A nanobody against an alphaproteobacterial universal stress protein

The starting design was a 123-residue nanobody (VHH) that sat against a helical face of a universal stress protein from Alphaproteobacteria, with CDR3 reaching the neighbouring strands and loops. The structures and binding effects reported here came from prediction, not measurement.

Target: MPSSRVFLVVVDDSPEMRAALRFACRRARSSGGQVALLRVIEPAEYQHFASIGNLMRQEARQAAEELLDRLAGEVNSVSGHMPVLYVREGDPREELIKVITEEPSISVLVLGADTGSKGPGPLVTALTGKYVGKLRVPVTIVPGSLTAEQIDQIT

Starting design: QVQLQESGGGLVQAGGSLRLSCTASGRTSSIYIMGWFRQAPGKDREFVAAIGWRTGSTDNAGSVKGRFTISRDNAKNTVYLQMNSLKPEDTAVYYCAARGIRFSYSESAYDYWGQGTQVTVSS

Predicted complex (target, then binder):
């Protein structure tokens, strides 16, 4: 009947990501849609460990897989479906745009905003500024300060 | 918020062996690589060996391959460096180091360092 919505969440281990994730899961459940998770692995830039790049890449990949496995369990529990999982390597801003471009089924991007004094975070900053012209989907920005109960009341 | 404590250094004759230990405390769930660096007098600090906390994969500097073995005991949050066939040129202060994982895209990752332990190899 209607096309299924796919809510993309860019994941890390931050509290604001958790708010975005719950919002996306709740919206997917109420709309019969799905959640997609993107983890971006950034290249090593630390002087002392840079010479062991293959070891660092292996560890970063394993850490990303463990994060995604944990979050997939949560997505399945809250949304009723296992998410689609993406792992990319590079700059999170660039890789996010690439995934949205390459995966036409993605219909909404959901981002968490840090509500502290340092601003909302690099992805929100980029996608409300320099990168906004590259978006083909709406963006929902979820304040990181929202509790699970507050999110449930609006979804 | 991770502290690293080395032990096991000392004086040993050429051809001998030593085992260094490094125990991590604090927020050890944030560690994804641990390893050893060394610094001889008048020289730059150099990489010795590293191990991936999750995979157990290792990498050794060419100068110590076949002689040094890095290993881990995740239950004790401890990394070991078994040093065999020691040479006078292995004399240095050995530093344990750890690389922490980034928790969020807005955080910077930190490297953690121990205080160092002296290894002296006499001829």
């Amino acid at each position: 009947m209607p096309s299924s919505r796919v809510f993309l969440v860019v994941v890390d281990d931050s509290p604001e990501m958790r708010a975005a994730l719950r919002f996306a899961c709740r919206r997917a459940r109420s709309s019969g849609g799905q959640v997609a998770l993107l983890r971006v692995i950034e290249p090593a830039e630390y002087q002392h460990f840079a010479s062991i790049g293959n070891l660092m890449r292996q560890e970063a990949r394993q850490a990303a897989e463990e994060l995604l496995d944990r979050l997939a369990g949560e997505v399945n529990s809250v949304s009723g479906h296992m998410p689609v999982l993406y792992v990319r390597e590079g700059d999170p801003r660039e890789e996010l745009i690439k995934v949205i471009t390459e995966e036409p089924s993605i219909s909404v991007l959901v981002l968490g905003a840090d509500t502290g004094s340092k601003g909302p975070g690099p992805l929100v900053t980029a996608l409300t500024g320099k990168y906004v012209g590259k978006l083909r989907v709406p963006v929902t920005i979820v304040p990181g300060s929202l509790t699970a109960e507050q999110i449930d009341q609006i979804t | 918020q991770v502290q690293l404590q080395e032990s096991g250094g000392g004086l040993v004759q050429a051809g001998g062996s030593l085992r260094l230990s490094c125990t991590a405390s604090g927020r050890t769930s944030s560690i994804y690589i641990m390893g050893w660096f060394r610094q001889a007098p008048g020289k730059d600090r150099e990489f010795v060996a590293a191990i991936g906390w999750r995979t157990g994969s290792t990498d050794n500097a060419g100068s110590v391959k076949g002689r040094f073995t890095i290993s881990r005991d995740n239950a004790k949050n401890t990394v070991y460096l078994q040093m065999n066939s020691l040479k006078p040129e292995d004399t240095a202060v050995y530093y344990c180091a750890a690389r922490g994982i980034r928790f969020s895209y807005s955080e910077s990752a930190y490297d953690y360092w121990g205080q160092g332990t002296q290894v002296t190899v006499s001829s």

Numbering is sequential along each chain, with no antibody scheme. The binder's CDR1 and CDR2 lay around target E59, and its framework met target H48, F49 and I52. In CDR3, binder R102 formed a salt bridge with target E42, while binder Y105 lay among target V10, V11, D12, V40, P92 and L123. Below, replaced residues are the binder's and the residues they touched are the target's. Each mutant was built on and compared with the template, the best design up to that point.

The first mutant combined I33→P and Y105→R. I33 had touched F49, M56 and E59, and Y105 had hydrogen-bonded to D12 and the backbone of V11 and V40. The variant looked like a far worse binder in prediction, and could not be placed reliably on the target. Arginine may have suited the largely nonpolar site poorly, or proline may have distorted CDR1.

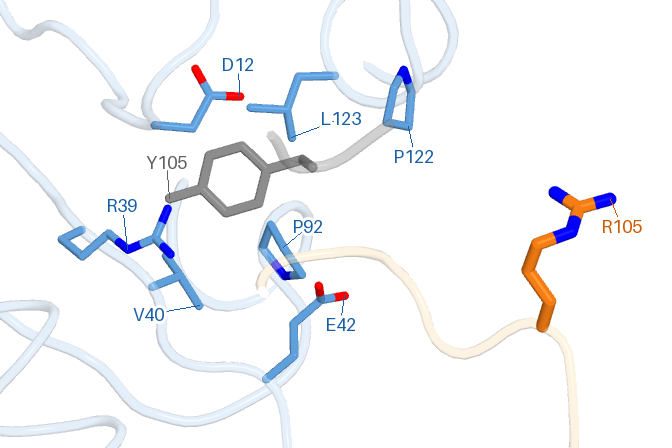
Y105→R overlaid on the template's pose near target D12, V40, P92 and L123, with the old side chain gray, the new one orange and target residues blue. Each close-up shows one of several predicted models, with close polar atoms joined by dashes; only those that persist from model to model count as bonds in the text.

T55→S was paired with S106→K. T55 had hydrogen-bonded to E59 and rested against E59 and Q62, while S106 touched P122. The pair appeared inconsequential for predicted binding and was not kept. Serine retained the hydrogen bonds but lost the packing, and lysine formed salt bridges with E16 and D114. Gains and losses may have cancelled.

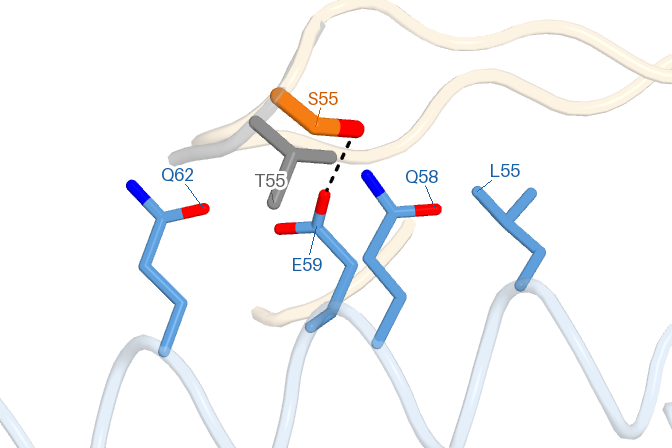
T55→S beside target L55, Q58, E59 and Q62.

Y32→A removed an aromatic ring that had leaned on E59. With this replacement, binding was predicted to be better, and the mutant became the template. Alanine touched both M56 and E59, although binder I33 lost its contact with E59. The smaller side chain probably let CDR1 settle more comfortably against the helix.

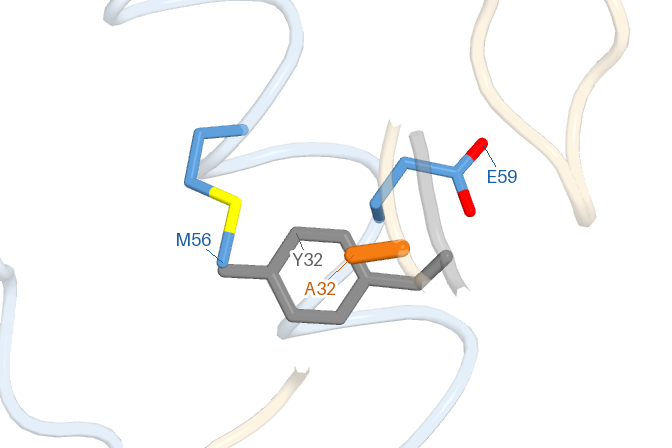
Y32→A beside target M56 and E59.

Next came F103→T with D111→Q. F103 had lain against D13 and shared a backbone hydrogen bond with it, while D111 only grazed H48. Together they were a predicted improvement, and both were carried forward. Threonine kept the backbone bond, glutamine made no lasting contact, and binder R102 gained packing against E42. Shedding a greasy ring beside an aspartate, or a negative charge near an acidic target surface, could each have helped.

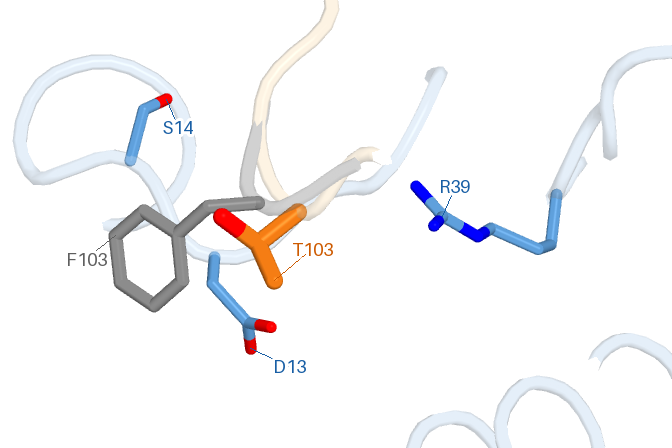
F103→T beside target D13, S14 and R39.

G52→S and S104→V changed two small residues, the first just brushing E59 and the second D12 and S14. Modelling suggested that they greatly loosened binding, and gave no dependable arrangement of the complex. Such faint contacts did not explain the loss, though either position may have had little room to spare.

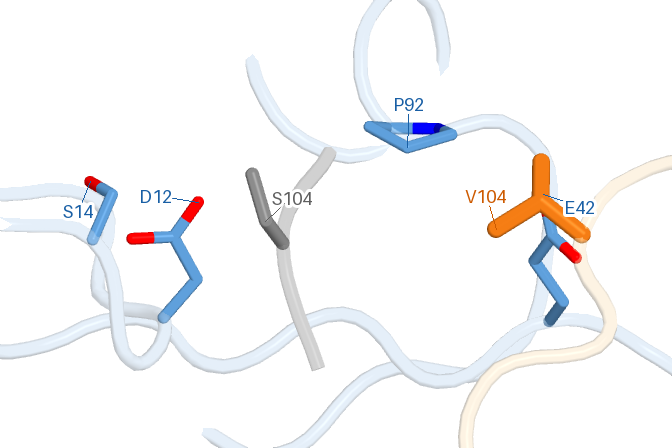
S104→V overlaid on the template's pose near target D12, S14, E42 and P92.

I33→L was combined with R102→K. I33 had rested on L55 and M56, while R102 had a salt bridge to E42 and a backbone hydrogen bond to R39. The modelled variant looked neither better nor worse, so the template stayed. Leucine additionally reached I52, and lysine kept the salt bridge without the R39 bond. Both preserved the original chemistry, which probably explained the similar result.

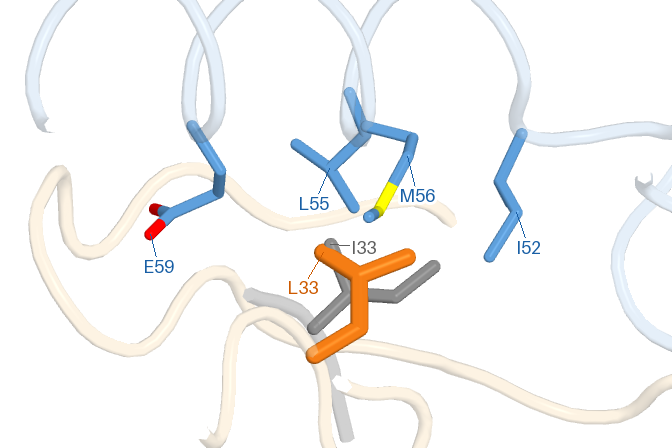
I33→L beside target I52, L55, M56 and E59.

I33→L was then tried with G100→E, where glycine had only skimmed M56. This pair appeared to make no real difference to computed binding and was set aside. Leucine covered L55 and M56 as isoleucine had, and glutamate still hardly reached M56, so the interface was probably little changed.

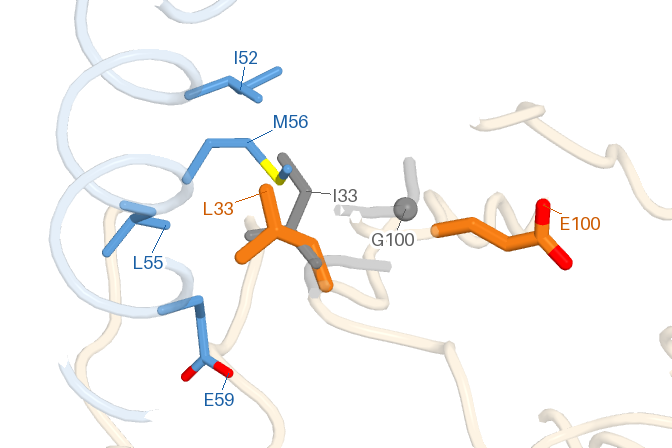
I33→L and G100→E with target I52, L55, M56 and E59.

Y105→L alone replaced the tyrosine lying between V10, V40, P92 and L123. Binding was predicted to be poorer, and the tyrosine stayed. Leucine kept the backbone bond to D12 and touched P92, P122 and L123, but lost V10, V11 and V40, including both hydrogen bonds to the target backbone. Binder I101 also left A60, and binder R102 lost its bond to R39. Hydrophobicity was apparently not enough without tyrosine's reach and hydroxyl.

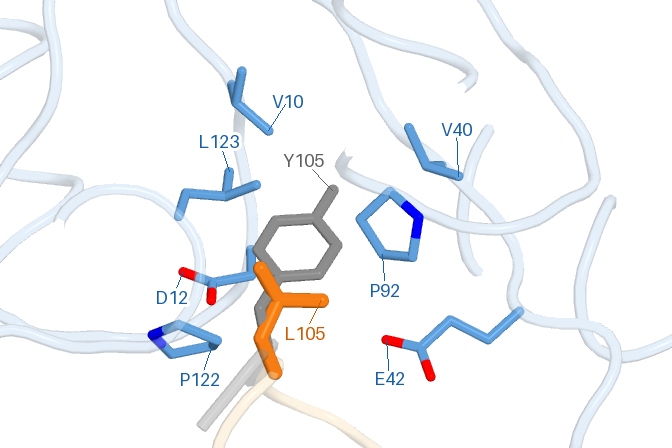
Y105→L among target V10, D12, V40, P92, P122 and L123.

Another mutant joined I33→L to D59→P. I33 had touched L55 and M56, and binder D59 had hydrogen-bonded to S51. The combination was an improvement for predicted binding and became the template. Leucine kept the same partners, and proline lay against L55. Binder S57 lost a hydrogen bond to Q58, and binder R102 traded its E42 salt bridge for a bond to the V40 backbone. A nonpolar ring plausibly suited L55 better than a carboxylate, and the earlier neutral leucine mutants pointed toward proline, although it was never tested alone.

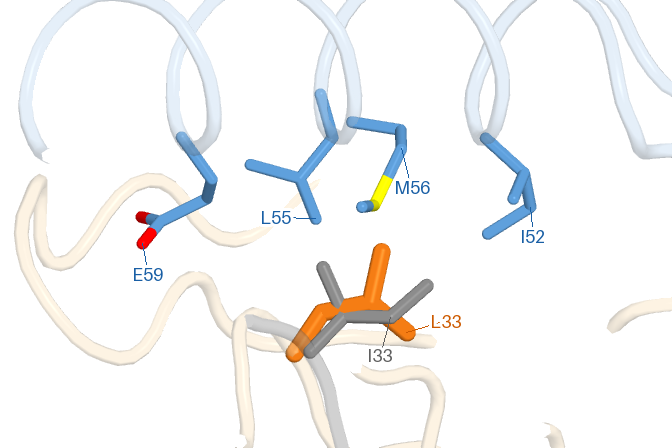
I33→L against target I52, L55, M56 and E59.

A32→M and S57→E enlarged two residues, of which A32 had touched M56 and E59 and S57 had scarcely met L55. The model suggested essentially unchanged binding, and neither was kept. Methionine added A60, glutamate rested on L55, and binder R54 gained packing with E66, but binder Y105 lost L123. Added contact along the helix may have been offset in CDR3.

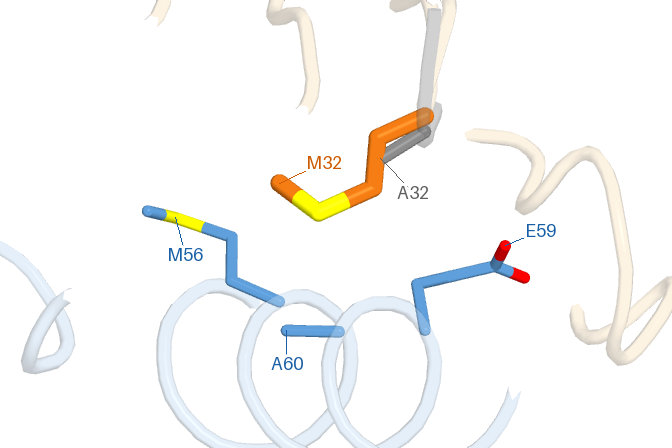
A32→M beside target M56, E59 and A60.

Y105→P was paired with the reversion Q111→D. Y105 had held its full set of contacts, whereas Q111 had no stable partner. This variant looked like a much worse binder in the model. Proline touched only D12 and P122, with none of tyrosine's hydrogen bonds, and aspartate just grazed H48 and F49. Emptying the tyrosine site was the likelier cause, since the aspartate had been tolerated in earlier templates.

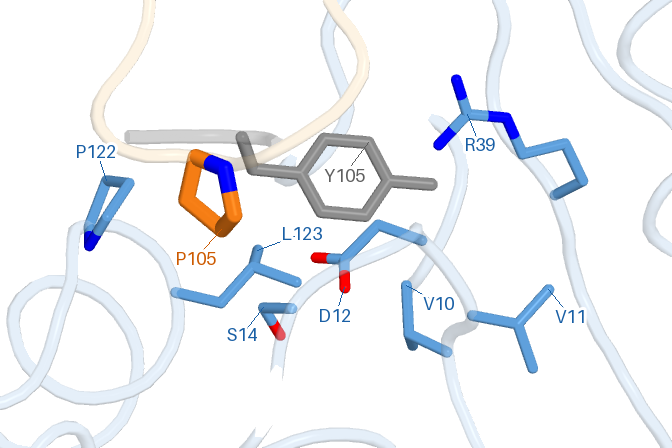
Y105→P near target V10, V11, D12, P122 and L123.

T55→S returned alongside I101→F. T55 had touched Q58 and E59 and hydrogen-bonded to the latter, while I101 rested on A60. The pair appeared detrimental to predicted binding and was dropped. Serine kept the hydrogen bonds with less packing, and phenylalanine spread across M56, E59, A60 and A63. Despite its wider reach, the ring may have crowded the helix, though the serine could also have contributed.

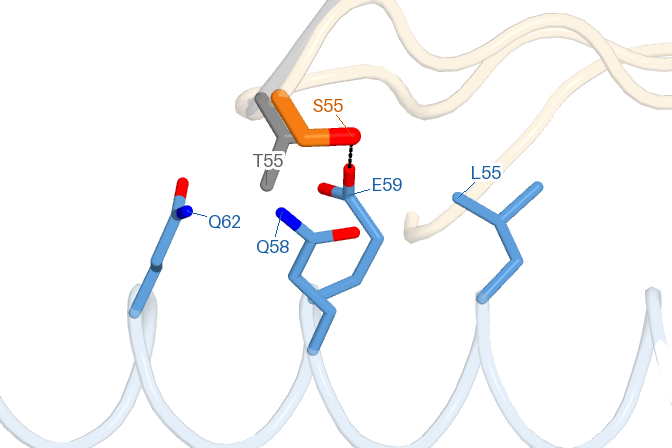
T55→S near target L55, Q58, E59 and Q62.

Y105→P was also made alone, removing the ring and hydroxyl that had engaged V10, V11 and V40. Binding was expected to be far poorer, and no reliable placement emerged. Proline was thus enough for a large predicted loss, probably because it cannot fill the site, has no backbone NH and constrains the loop.

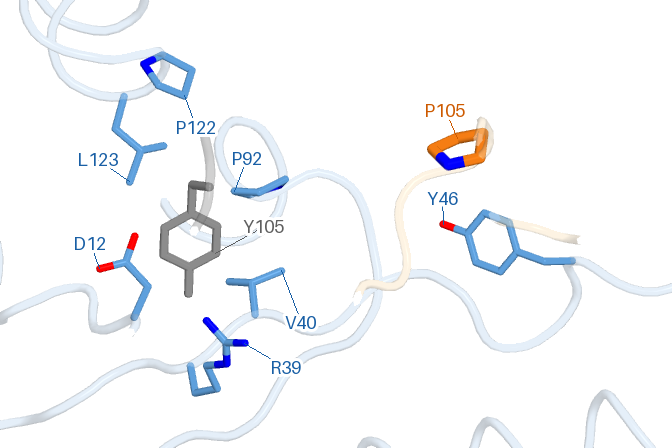
Y105→P overlaid on the template's pose near target D12, V40, P92 and L123.

I101→K and Y105→N replaced the residues resting on A60 and in the site by V40, respectively. Together they were a major predicted setback. Lysine touched A63 instead of A60, and asparagine retained only D12 and P92. New hydrogen bonds from binder R99 to Q47, and from binder R102 to the I41 and G90 backbone, did not compensate. Asparagine was probably too short for the tyrosine site, although the lysine's share was unknown.

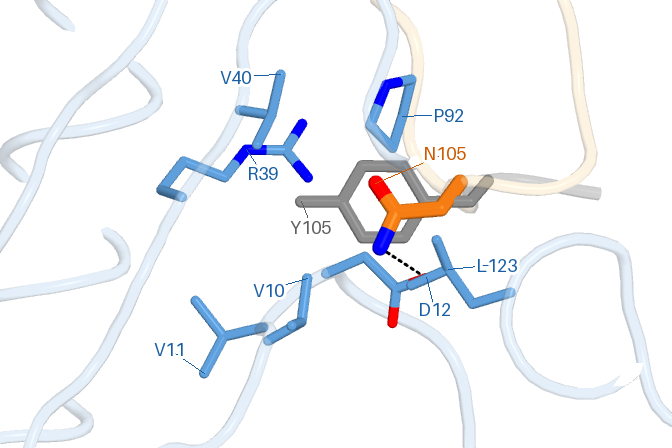
Y105→N near target V10, V11, D12, V40, P92 and L123.

A32→V and I101→M altered neighbours on the helix, where A32 had touched M56 and E59 and I101 had touched A60. The modelled complex suggested much looser binding. Valine lost M56, methionine shifted to A63, and binder T55 lost Q58, although binder R102 regained its E42 salt bridge. Branching close to the backbone at position 32, or losing isoleucine's shape at 101, may have upset the fit.

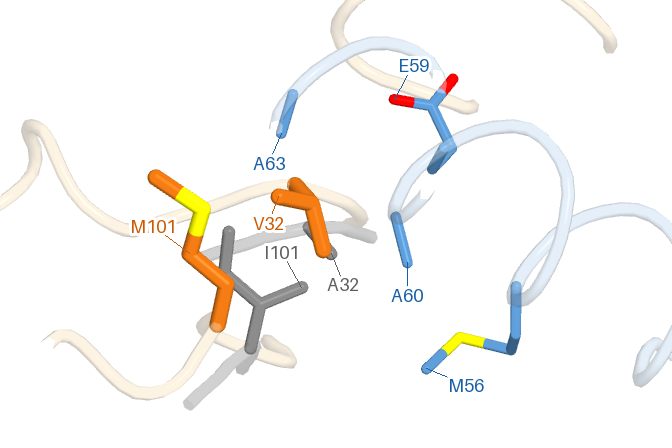
I101→M and A32→V beside target M56, E59, A60 and A63.

G52→F and S106→R put large side chains where glycine had brushed L55 and E59 and serine had brushed G121 and P122. The variant looked like a far worse binder in prediction. Phenylalanine met I52, L55, M56 and E59, but binder A32 lost M56, L33 lost L55, and W53 lost its backbone bond to E59. Arginine formed a salt bridge with D114 while approaching the like-charged K118. The ring may have wedged the loops off the helix, and charge repulsion may have added to the cost.

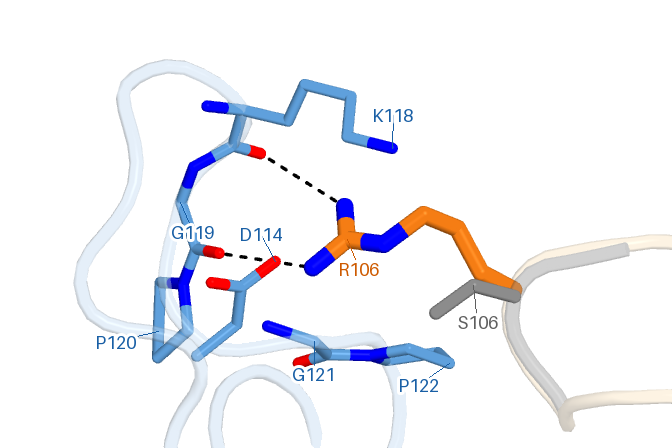
S106→R beside target D114, K118, G119 and P122.

G100→E was combined with R102→K. G100 had only skimmed M56, while R102 had touched E42 and P92 and hydrogen-bonded to R39 and V40. The pair appeared beneficial to predicted binding and became the template. Glutamate remained peripheral, and lysine kept the R39 bond and restored the E42 salt bridge. Binder T103 and S104 gained contact with D13 and D12, and binder Y105 added a hydrogen bond to R39. CDR3 seemed better seated, but each replacement had earlier been part of a neutral mutant, so the gain may have depended on their pairing or on the newer template.

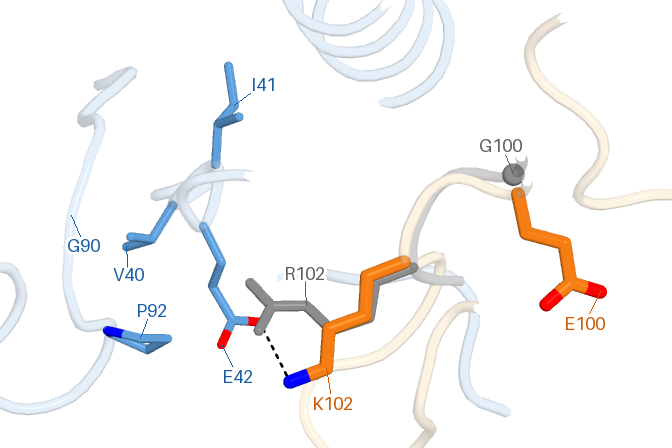
R102→K and G100→E with target V40, I41, E42, G90 and P92.

T55→H was paired with S104→R. T55 had touched Q58 and hydrogen-bonded to E59 through both backbone and side chain, while S104 rested on D12. Binding was predicted to be poorer, and the template stood. Histidine kept only the backbone bond. Arginine moved to D13 and S14, and binder T103 lost its packing on D13. The missing hydroxyl or a crowded CDR3 could have been responsible.

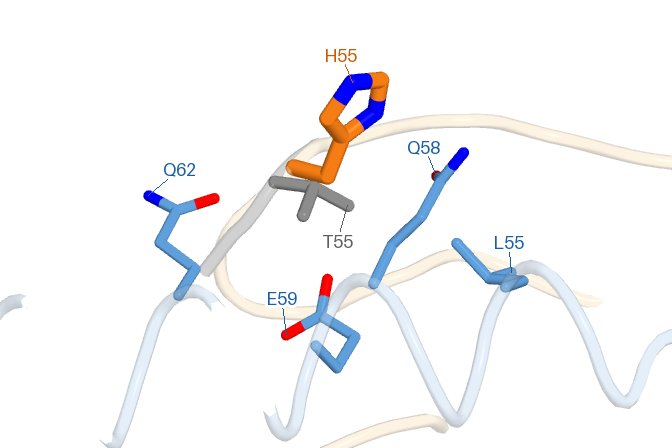
T55→H beside target L55, Q58, E59 and Q62.

The best design overall carried Y32→A, I33→L, D59→P, G100→E, R102→K, F103→T and D111→Q. It was predicted to bind far better than the start, with a confidently modelled interface.

Final design: QVQLQESGGGLVQAGGSLRLSCTASGRTSSIALMGWFRQAPGKDREFVAAIGWRTGSTPNAGSVKGRFTISRDNAKNTVYLQMNSLKPEDTAVYYCAAREIKTSYSESAYQYWGQGTQVTVSS

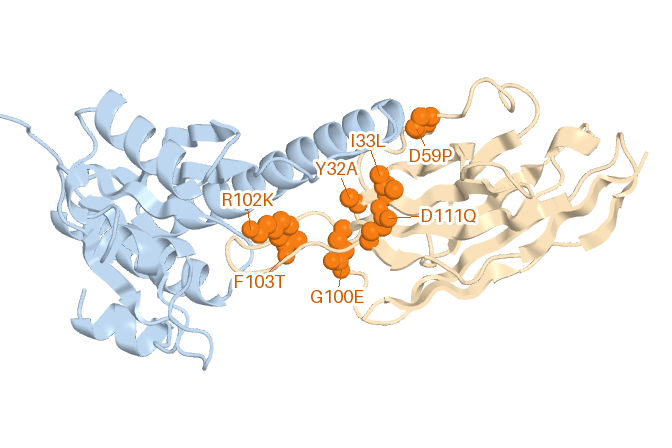
The whole final complex, with the target pale blue, the binder pale orange and side chains that differ from the start as orange spheres.

The predictions favored, most clearly, tyrosine at binder position 105, with its ring among target V10, V40, P92 and L123 and its hydroxyl able to reach the target backbone. Around it, they favored a positive residue at 102 facing target E42, threonine at 103 with a backbone bond to target D13, and a small serine at 104. On the helix, the preferred designs held target E59 through the backbone of binder residues 53 to 55 and a hydroxyl at 55, and paired binder R54 with target E66. Nonpolar binder residues covered the rest: alanine at 32, leucine at 33 and proline at 59 over target L55 and M56, isoleucine at 101 on target A60, and framework F37 and F47 on target F49 and I52.

The predictions argued against replacing binder Y105 or restoring tyrosine at 32. Every mutant that changed binder G52, I101 or S104 also fared worse, though each carried a second replacement. Larger side chains that added contacts brought no reliable predicted gain, and the favored designs kept a compact fit along the helix with the CDR3 tyrosine fully seated.